Client: Which surface of the target does this nanobody cover? The target is a NUDIX domain-containing protein from Microbacterium, and the sequence I have may be only one domain of it.
Target sequence: MREKIGHDLLILPGVTAVIRDGDRFLLARQRDTARWSLVGGGVELDEQPRDAVIREVAEELGVVPEVVRVIGAYGGPELHSVLPNGDEVAYVTTAYECRLPRGPMVLEQEELHKVAWFTRPRSAS
Starting nanobody: QVQLVESGGGSVQAGGSLRLSCAASGVTGRIDTMGWFRQAPGKQREFVAAIFFDSGSTYYADSVKGRFTITRDNAKNTMYLQMDSLKPEDTAVYYCNATIRLAEDDTYNYWGQGTQVTVSS

A model of the two together, with the target as the first chain:
């Protein structure tokens, strides 16, 4: 069974946290690819997606977020990826707008060197 | 002004139990969430458990599900962590965390100084 799954396309449920502070967005640097991306992760067995996004932010950033709203659900062929072990996956992710509390972010952890706030460049530039 | 005071830490043999408490004082708004994080020597801090004070909804790291129970007492601005079936890998400094709602769209995050939990085999 695992051997057949290892050669087939897998569908994985996930959540994505769009963490905003005004015009700024929080991104985390992915360990495997060194690319900056939104915080997110898989939905665990018997876990609601809203609970999953809270858990993932708490685990990754060391703070409990406020979930503001559901942005949407995303999937389809544009969300395919290849895992390090060679398996192909198609993600179905629920995106949530989140807000972090103010306070000692610099005191939160050394993991803050793995995240940064970004702003969208001005369109005229 | 806001102070988080942890208590209940100590030493116990594997398989034993401990109950941590964290009381918040100086709160001028209301508590949205409280939670526990822990840090073992040489390791990164990790999430343990959290509770939303209005709903009572709880969240646990996989490593503690079924063994730890977080509860709250809204009247005392206090949360508790019942830790059962303790293992040596639960040895860490446990930090109280609280998010205080100051206004509809304004929350602030506070930390306690930590309490040591040591589990010997």
């Amino acid at each position: 069974m695992r051997e057949k799954i290892g050669h087939d396309l897998l569908i994985l449920p996930g959540v994505t946290a769009v963490i905003r502070d005004g015009d700024r967005f929080l991104l985390a640097r992915q360990r495997d690819t060194a690319r900056w991306s939104l915080v997110g992760g898989g939905v665990e067995l018997d876990e609601q997606p809203r609970d999953a996004v809270i858990r993932e932010v708490a685990e990754e950033l060391g703070v409990v977020p406020e979930v503001v709203r559901v942005i949407g659900a995303y999937g389809g062929p544009e969300l395919h990826s290849v895992l390090p072990n060679g398996d192909e996956v198609a993600y179905v992710t629920t995106a949530y707008e989140c807000r972090l509390p103010r306070g000692p972010m610099v005191l939160e952890q050394e993991e803050l060197h793995k995240v940064a706030w970004f702003t969208r460049p001005r369109s005229a530039s | 002004q806001v102070q988080l005071v942890e208590s209940g830490g100590g030493s116990v043999q594997a398989g034993g139990s401990l109950r941590l408490s964290c009381a918040a004082s100086g709160v001028t708004g209301r508590i949205d969430t409280m939670g526990w994080f822990r840090q073992a020597p040489g390791k990164q801090r990790e999430f343990v458990a959290a509770i939303f004070f209005d709903s009572g909804s709880t969240y646990y790291a996989d490593s503690v599900k079924g063994r730890f129970t977080i509860t709250r007492d809204n009247a005392k601005n206090t949360m508790y962590l019942q830790m059962d079936s303790l293992k040596p890998e639960d040895t860490a400094v446990y930090y109280c965390n609280a998010t205080i709602r100051l206004a509809e769209d304004d929350t602030y995050n506070y930390w306690g100084q930590g309490t040591q939990v040591t589990v010997s085999s």

Consultant: It covers a helix and the loops beside it. Counting sequentially along each chain, the binder's CDR2 lies over target Asp51 and Ile54 on the helix and reaches Val64 in a loop. Its CDR3 runs along the target loop at Pro101, Arg102 and Gly103, with binder Asp106 in a salt bridge to target Arg102 and binder Arg101 in another to target Glu66. Framework residues Phe37 and Phe47 pack around target Gly62, Ala58 and Glu59. All of this is computed: structures and verdicts alike reflect how good an interface looks to a model, and no experiment stands behind them.

Client: Take Phe52Ile with Arg101Ala. In the starting design, CDR2 Phe52 packs on target Ile54 and Val64, and CDR3 Arg101 pairs with target Glu66. Should this double mutation be avoided?

Consultant: Yes, predicted binding drops sharply, so the starting design remains the working design. Neither new residue can be placed against the target with confidence. Ala101 has no charge to offer Glu66, and Ile52 is not aromatic; either loss could contribute, and the pair can't be separated.

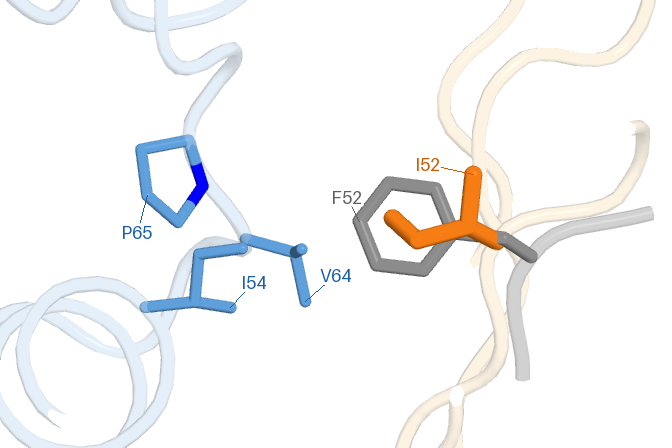
With the old side chain in gray, the new one in orange and the target's residues in blue, this close-up shows Phe52Ile near target Ile54, Val64 and Pro65. Each close-up shows one of several predicted models, with close polar atoms joined by dashes; the text counts only contacts that most of the models share.

Client: Next, Ser57Arg with Asn109Gln. CDR2 Ser57 has no lasting target contact. CDR3 Asn109 packs on target Pro101 and shares a backbone-to-backbone hydrogen bond with Arg102. Does this candidate retain, exceed or fall short of the working design's binding?

Consultant: It is predicted to exceed it, and it becomes the working design. Arg57 forms a salt bridge with target Asp51, despite sitting near the like-charged Arg50. Gln109 keeps the old contacts, packs on Gly103 too, and its side chain hydrogen-bonds to the backbone of Pro104. Longer, more polar side chains probably help here, though the shares of the two mutations are unknown.

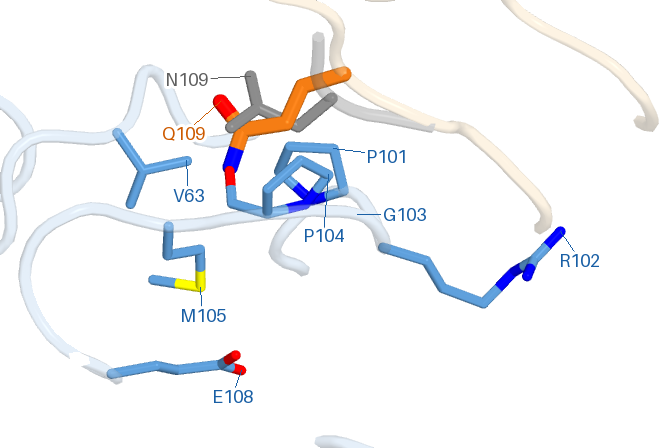
Asn109Gln, with target Val63, Pro101, Arg102, Gly103, Pro104, Met105 and Glu108.

Client: Now Phe52Tyr with Asp106Glu. Phe52 packs on target Ile54 in the working design, and Asp106 holds its salt bridge with target Arg102. Sorry for my English, but after these mutations, is the binding going down?

Consultant: Yes, it goes down, and by a wide margin in the prediction. The working design stays. Tyr52 still packs on Ile54 and adds a side-chain hydrogen bond to the backbone of Pro65, whereas Glu106 hardly reaches Arg102. The lost salt bridge is the likelier cause, but the two changes came together.

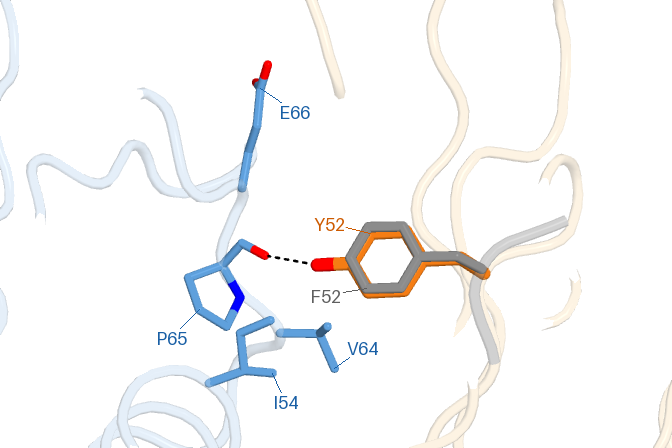
Phe52Tyr, with target Ile54, Val64, Pro65 and Glu66.

Client: Consider Leu102Ile with Tyr108Glu, both in CDR3. Binder Leu102 only grazes target Arg102, while Tyr108 packs on Arg102, Gly103 and Pro104. What is your best estimate: stronger, weaker or preserved binding?

Consultant: Much weaker, by this estimate, and the working design is unchanged. Ile102 grazes Arg102 just as Leu102 did. Glu108 gives up Gly103 and Pro104 but gains a salt bridge with Arg102. These contacts don't explain so large a drop.

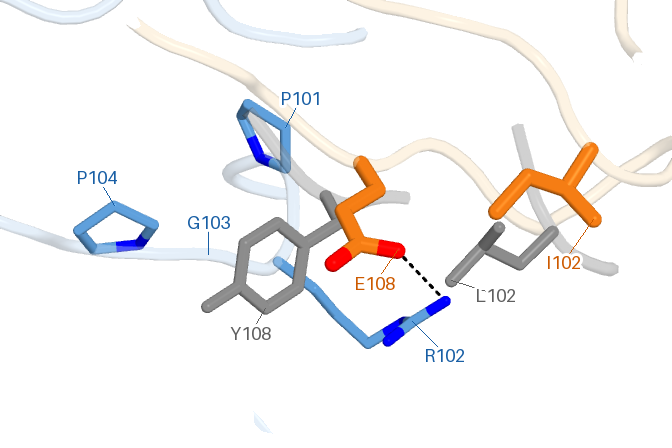
Leu102Ile and Tyr108Glu, with target Pro101, Arg102, Gly103 and Pro104.

Client: Then Tyr59Val with Tyr108Glu. CDR2 Tyr59 packs on target Asp51 and Ile54; Tyr108 is as you just described. Is this candidate predicted to bind more strongly?

Consultant: Yes, it appears to bind more strongly, and it becomes the working design. Val59 packs on Asp51, Ile54 and also Arg55, and Glu108 again forms its salt bridge with Arg102. A compact, greasy residue may simply suit position 59 better. Since Glu108 is present here too, it probably isn't what sank the previous candidate by itself.

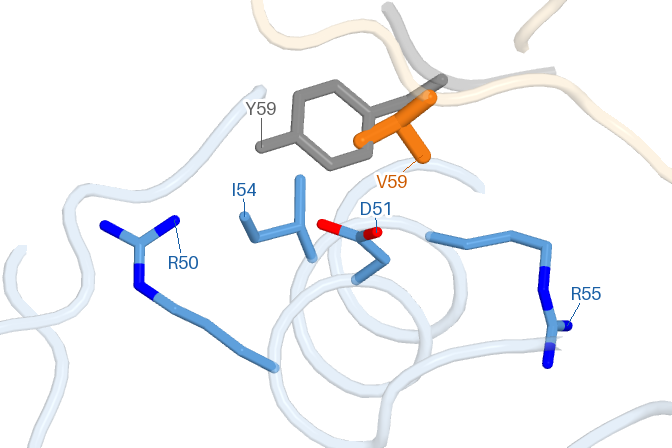
Tyr59Val, with target Arg50, Asp51, Ile54 and Arg55.

Client: What about Glu108Tyr with Gln109Asn? Glu108 packs on and pairs with target Arg102; Gln109 packs on Pro101 and Gly103 and bonds to the backbones of Arg102 and Pro104. Would ordering it give me a better binder?

Consultant: No, an equivalent one, as far as the prediction can tell, so the working design stays. Tyr108 packs on Arg102, Gly103 and Pro104 but has no salt bridge. Asn109 keeps Pro101 and the backbone pairing, while its shorter side chain bonds to the backbone of Arg102 instead of Pro104. Wider aromatic packing may offset the lost charge pair.

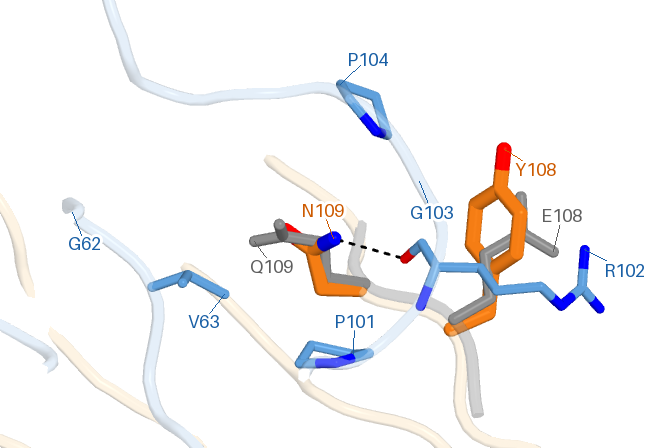
Glu108Tyr and Gln109Asn, with target Gly62, Val63, Pro101, Arg102, Gly103 and Pro104.

Client: Ala50Leu with Thr99Ala, then. CDR2 Ala50 packs on target Val64, and CDR3 Thr99 packs on target Pro101. Should I avoid it?

Consultant: Yes, predicted binding falls steeply, and the working design holds. Leu50 still packs on Val64, but Ala99 has no steady contact, and nearby Val59 loses its packing on Ile54. The bulkier Leu50 may crowd CDR2, and the smaller Ala99 leaves Pro101 uncovered; which matters more is open.

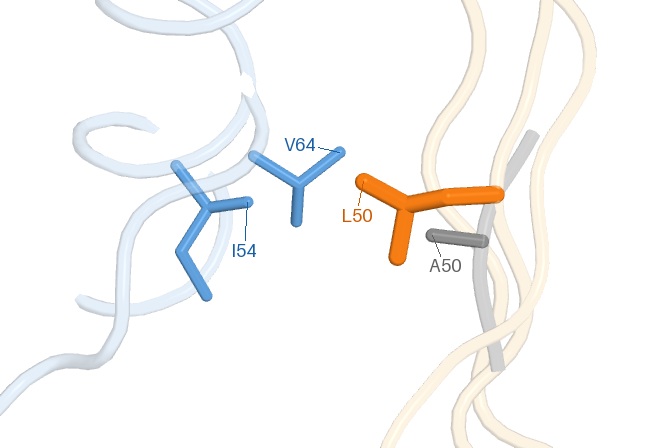
Ala50Leu, with target Ile54 and Val64.

Client: Thr33Tyr with Glu104Asp is next. CDR1 Thr33 just brushes target Val64, and CDR3 Glu104 just brushes target Arg99. Does the candidate retain, exceed or fall short of the working design?

Consultant: It is expected to fall short, so nothing carries forward. Tyr33 packs on Val64, as Phe52 now does, but Ala50 loses its own contact there. Asp104 has no steady contact. Perhaps the large Tyr33 disturbs its neighbors, though the shorter Asp104 could also play a part.

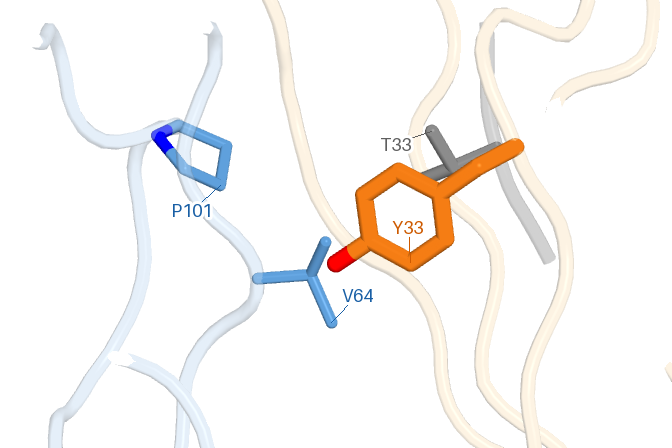
Thr33Tyr, with target Val64 and Pro101.

Client: Try Arg57Tyr with Glu108Asp. Arg57 holds the salt bridge with target Asp51, close to Arg50, and Glu108 holds the one with target Arg102. Sorry again for my English: is the binding going down?

Consultant: Yes, the model has it going down a long way, and the working design stays. Tyr57 packs on Asp51 without a salt bridge. Asp108 keeps both the packing and the salt bridge with Arg102, and binder Asp105 even gains one with target Arg99. The lost charge pair at position 57 is the likelier reason.

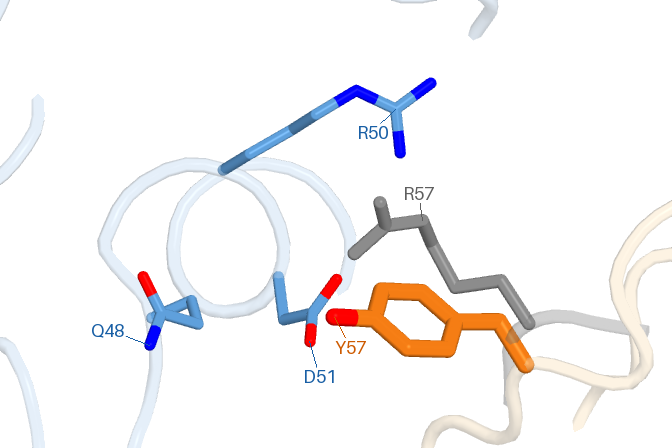
Arg57Tyr, with target Gln48, Arg50 and Asp51.

Client: And Thr33Ser with Gln109Asn? Thr33 has only that faint touch on target Val64, and Gln109 still has its packing on Pro101 and Gly103 and its bonds to Arg102 and Pro104. Stronger, weaker or preserved?

Consultant: Preserved, by this estimate, so the working design is kept. Ser33 touches Val64 just as faintly. Asn109 keeps the packing and backbone pairing, with its side chain bonding to the backbone of Arg102 rather than Pro104. Both swaps are between similar small or polar residues, which probably explains the level result.

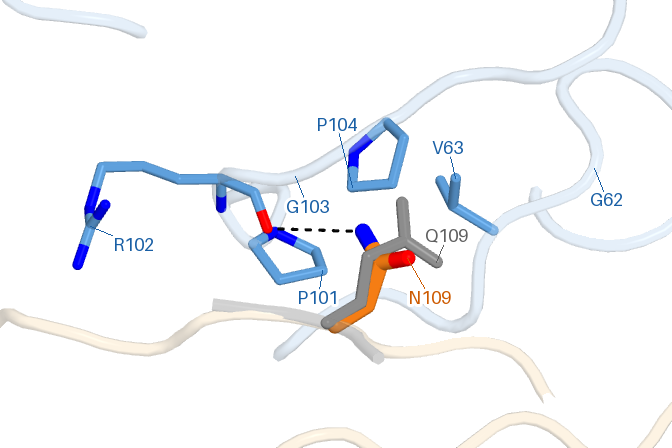
Gln109Asn, with target Gly62, Val63, Pro101, Arg102, Gly103 and Pro104.

Client: Asp106Ala with Gln109Arg: Asp106 pairs with target Arg102, and Gln109 has the contacts we just covered. Is it predicted to bind more strongly?

Consultant: No, it appears to bind far more weakly, and the working design stands. Ala106 touches nothing steadily. Arg109 packs on Val63, Pro101 and Met105 and forms a salt bridge with target Glu108, but loses the backbone pairing with Arg102. The new salt bridge probably can't make up for what both positions lose around Arg102.

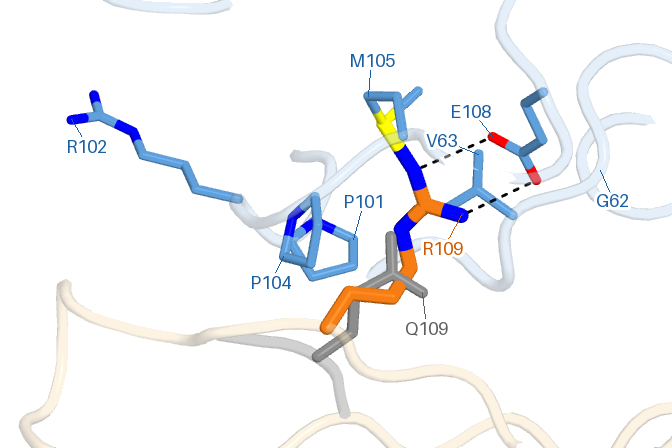
Gln109Arg, with target Gly62, Val63, Pro101, Arg102, Pro104, Met105 and Glu108.

Client: Thr99Lys with Glu108Val: Thr99 packs on target Pro101, and Glu108 packs on and pairs with target Arg102. Would ordering this give me a better binder than I have now?

Consultant: No, an equivalent binder is predicted, and the working design remains. Lys99 still packs on Pro101, and its side chain hydrogen-bonds to the backbones of Val64 and Pro65. Val108 packs on Arg102 but cannot form a salt bridge. The gain at one position may cancel the loss at the other.

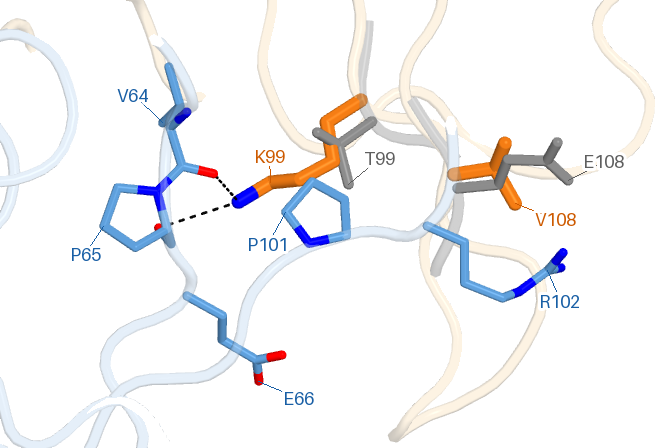
Thr99Lys and Glu108Val, with target Val64, Pro65, Glu66, Pro101 and Arg102.

Client: Now Thr33Ser with Phe52Tyr. Thr33 barely meets target Val64, and Phe52 packs on target Ile54. Should this one be avoided?

Consultant: No, it is predicted to improve binding, and it becomes the working design. Ser33 makes the same slight contact. Tyr52 packs on Ile54 and Val64, and its side chain hydrogen-bonds to the backbone of Pro65. Tyrosine keeps the aromatic ring and adds a polar group, a plausible reason for the gain, though Ser33 came with it.

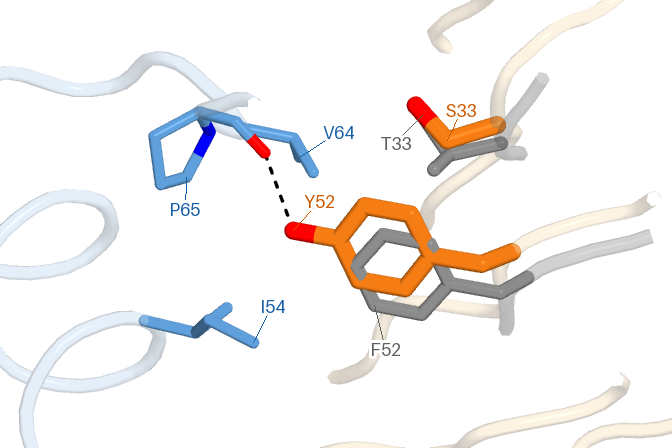
Thr33Ser and Phe52Tyr, with target Ile54, Val64 and Pro65.

Client: Arg57Tyr with Val59Leu: Arg57 pairs with target Asp51 and packs on Arg50, and Val59 packs on Asp51, Ile54 and Arg55. Retains, exceeds or falls short?

Consultant: It falls well short in the prediction, so the working design is unchanged. Tyr57 packs on Asp51 and hydrogen-bonds to it, while Leu59 keeps Ile54 and Arg55 but loses Asp51. A neutral hydrogen bond may be a poor substitute for a charge pair, though Leu59 may share the blame.

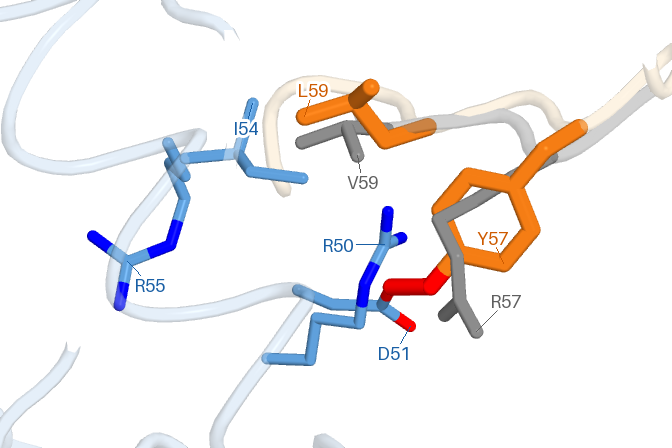
Arg57Tyr and Val59Leu, with target Arg50, Asp51, Ile54 and Arg55.

Client: Finally for CDR2, Tyr52Trp with Arg57Tyr. Tyr52 packs on target Ile54 and Val64 and bonds to the backbone of Pro65; Arg57 is as before. Is the binding going down?

Consultant: Yes, it is predicted to go down, and the working design stays. Trp52 keeps the packing but not the bond to Pro65. Tyr57 hydrogen-bonds to Arg50 and Asp51, without the salt bridge. Each mutation gives up a polar or charged contact, so either could be responsible.

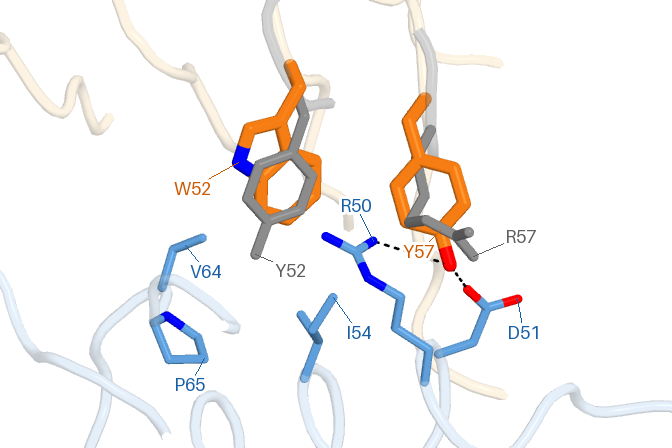
Tyr52Trp and Arg57Tyr, with target Arg50, Asp51, Ile54, Val64 and Pro65.

Client: So which design is the best overall?

Consultant: The one carrying Thr33Ser, Phe52Tyr, Ser57Arg, Tyr59Val, Tyr108Glu and Asn109Gln. It is predicted to be far better than the start.
Final nanobody: QVQLVESGGGSVQAGGSLRLSCAASGVTGRIDSMGWFRQAPGKQREFVAAIYFDSGRTVYADSVKGRFTITRDNAKNTMYLQMDSLKPEDTAVYYCNATIRLAEDDTEQYWGQGTQVTVSS

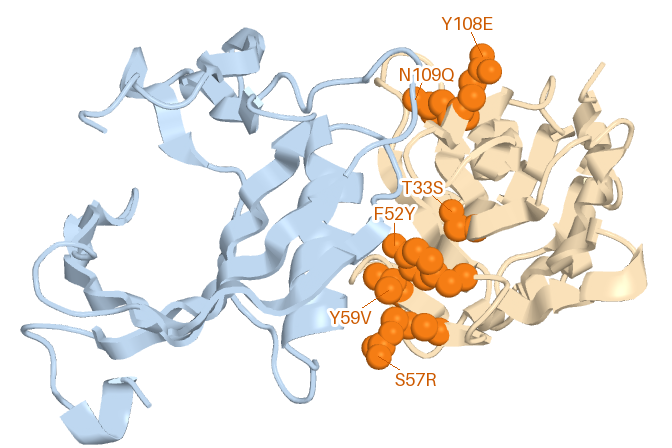
The whole final complex, with the target in pale blue, the binder in pale orange and the side chains that differ from the start as orange spheres.

Client: What does this target want from a binder?

Consultant: Over the helix, the predictions favor an aromatic residue with a polar group at binder position 52, where Tyr meets Ile54, Val64 and the backbone of Pro65. They favor Arg at 57 to pair with target Asp51; every candidate with Tyr57 fares worse, always alongside another change. Position 59 seems to suit compact Val. Small residues look safest at 33 and 50, since Tyr33 and Leu50 both appear in losing pairs.

Along the target loop, the predictions favor keeping Asp106 against Arg102: Glu and Ala there both accompany large drops. Arg101, facing Glu66, also looks worth keeping, on the evidence of one double mutation. Position 109 wants a polar, uncharged side chain, with Gln and Asn nearly interchangeable and Arg doubtful. Position 99 should cover Pro101, as Thr and Lys do and Ala does not. Position 108 is forgiving: Glu, Tyr and Val all appear in designs of similar predicted quality. What to avoid, above all, is trading away the charged partners of Asp51 and Arg102, or adding bulk near Val64. Because mutations came in pairs, these remain leanings, not proofs.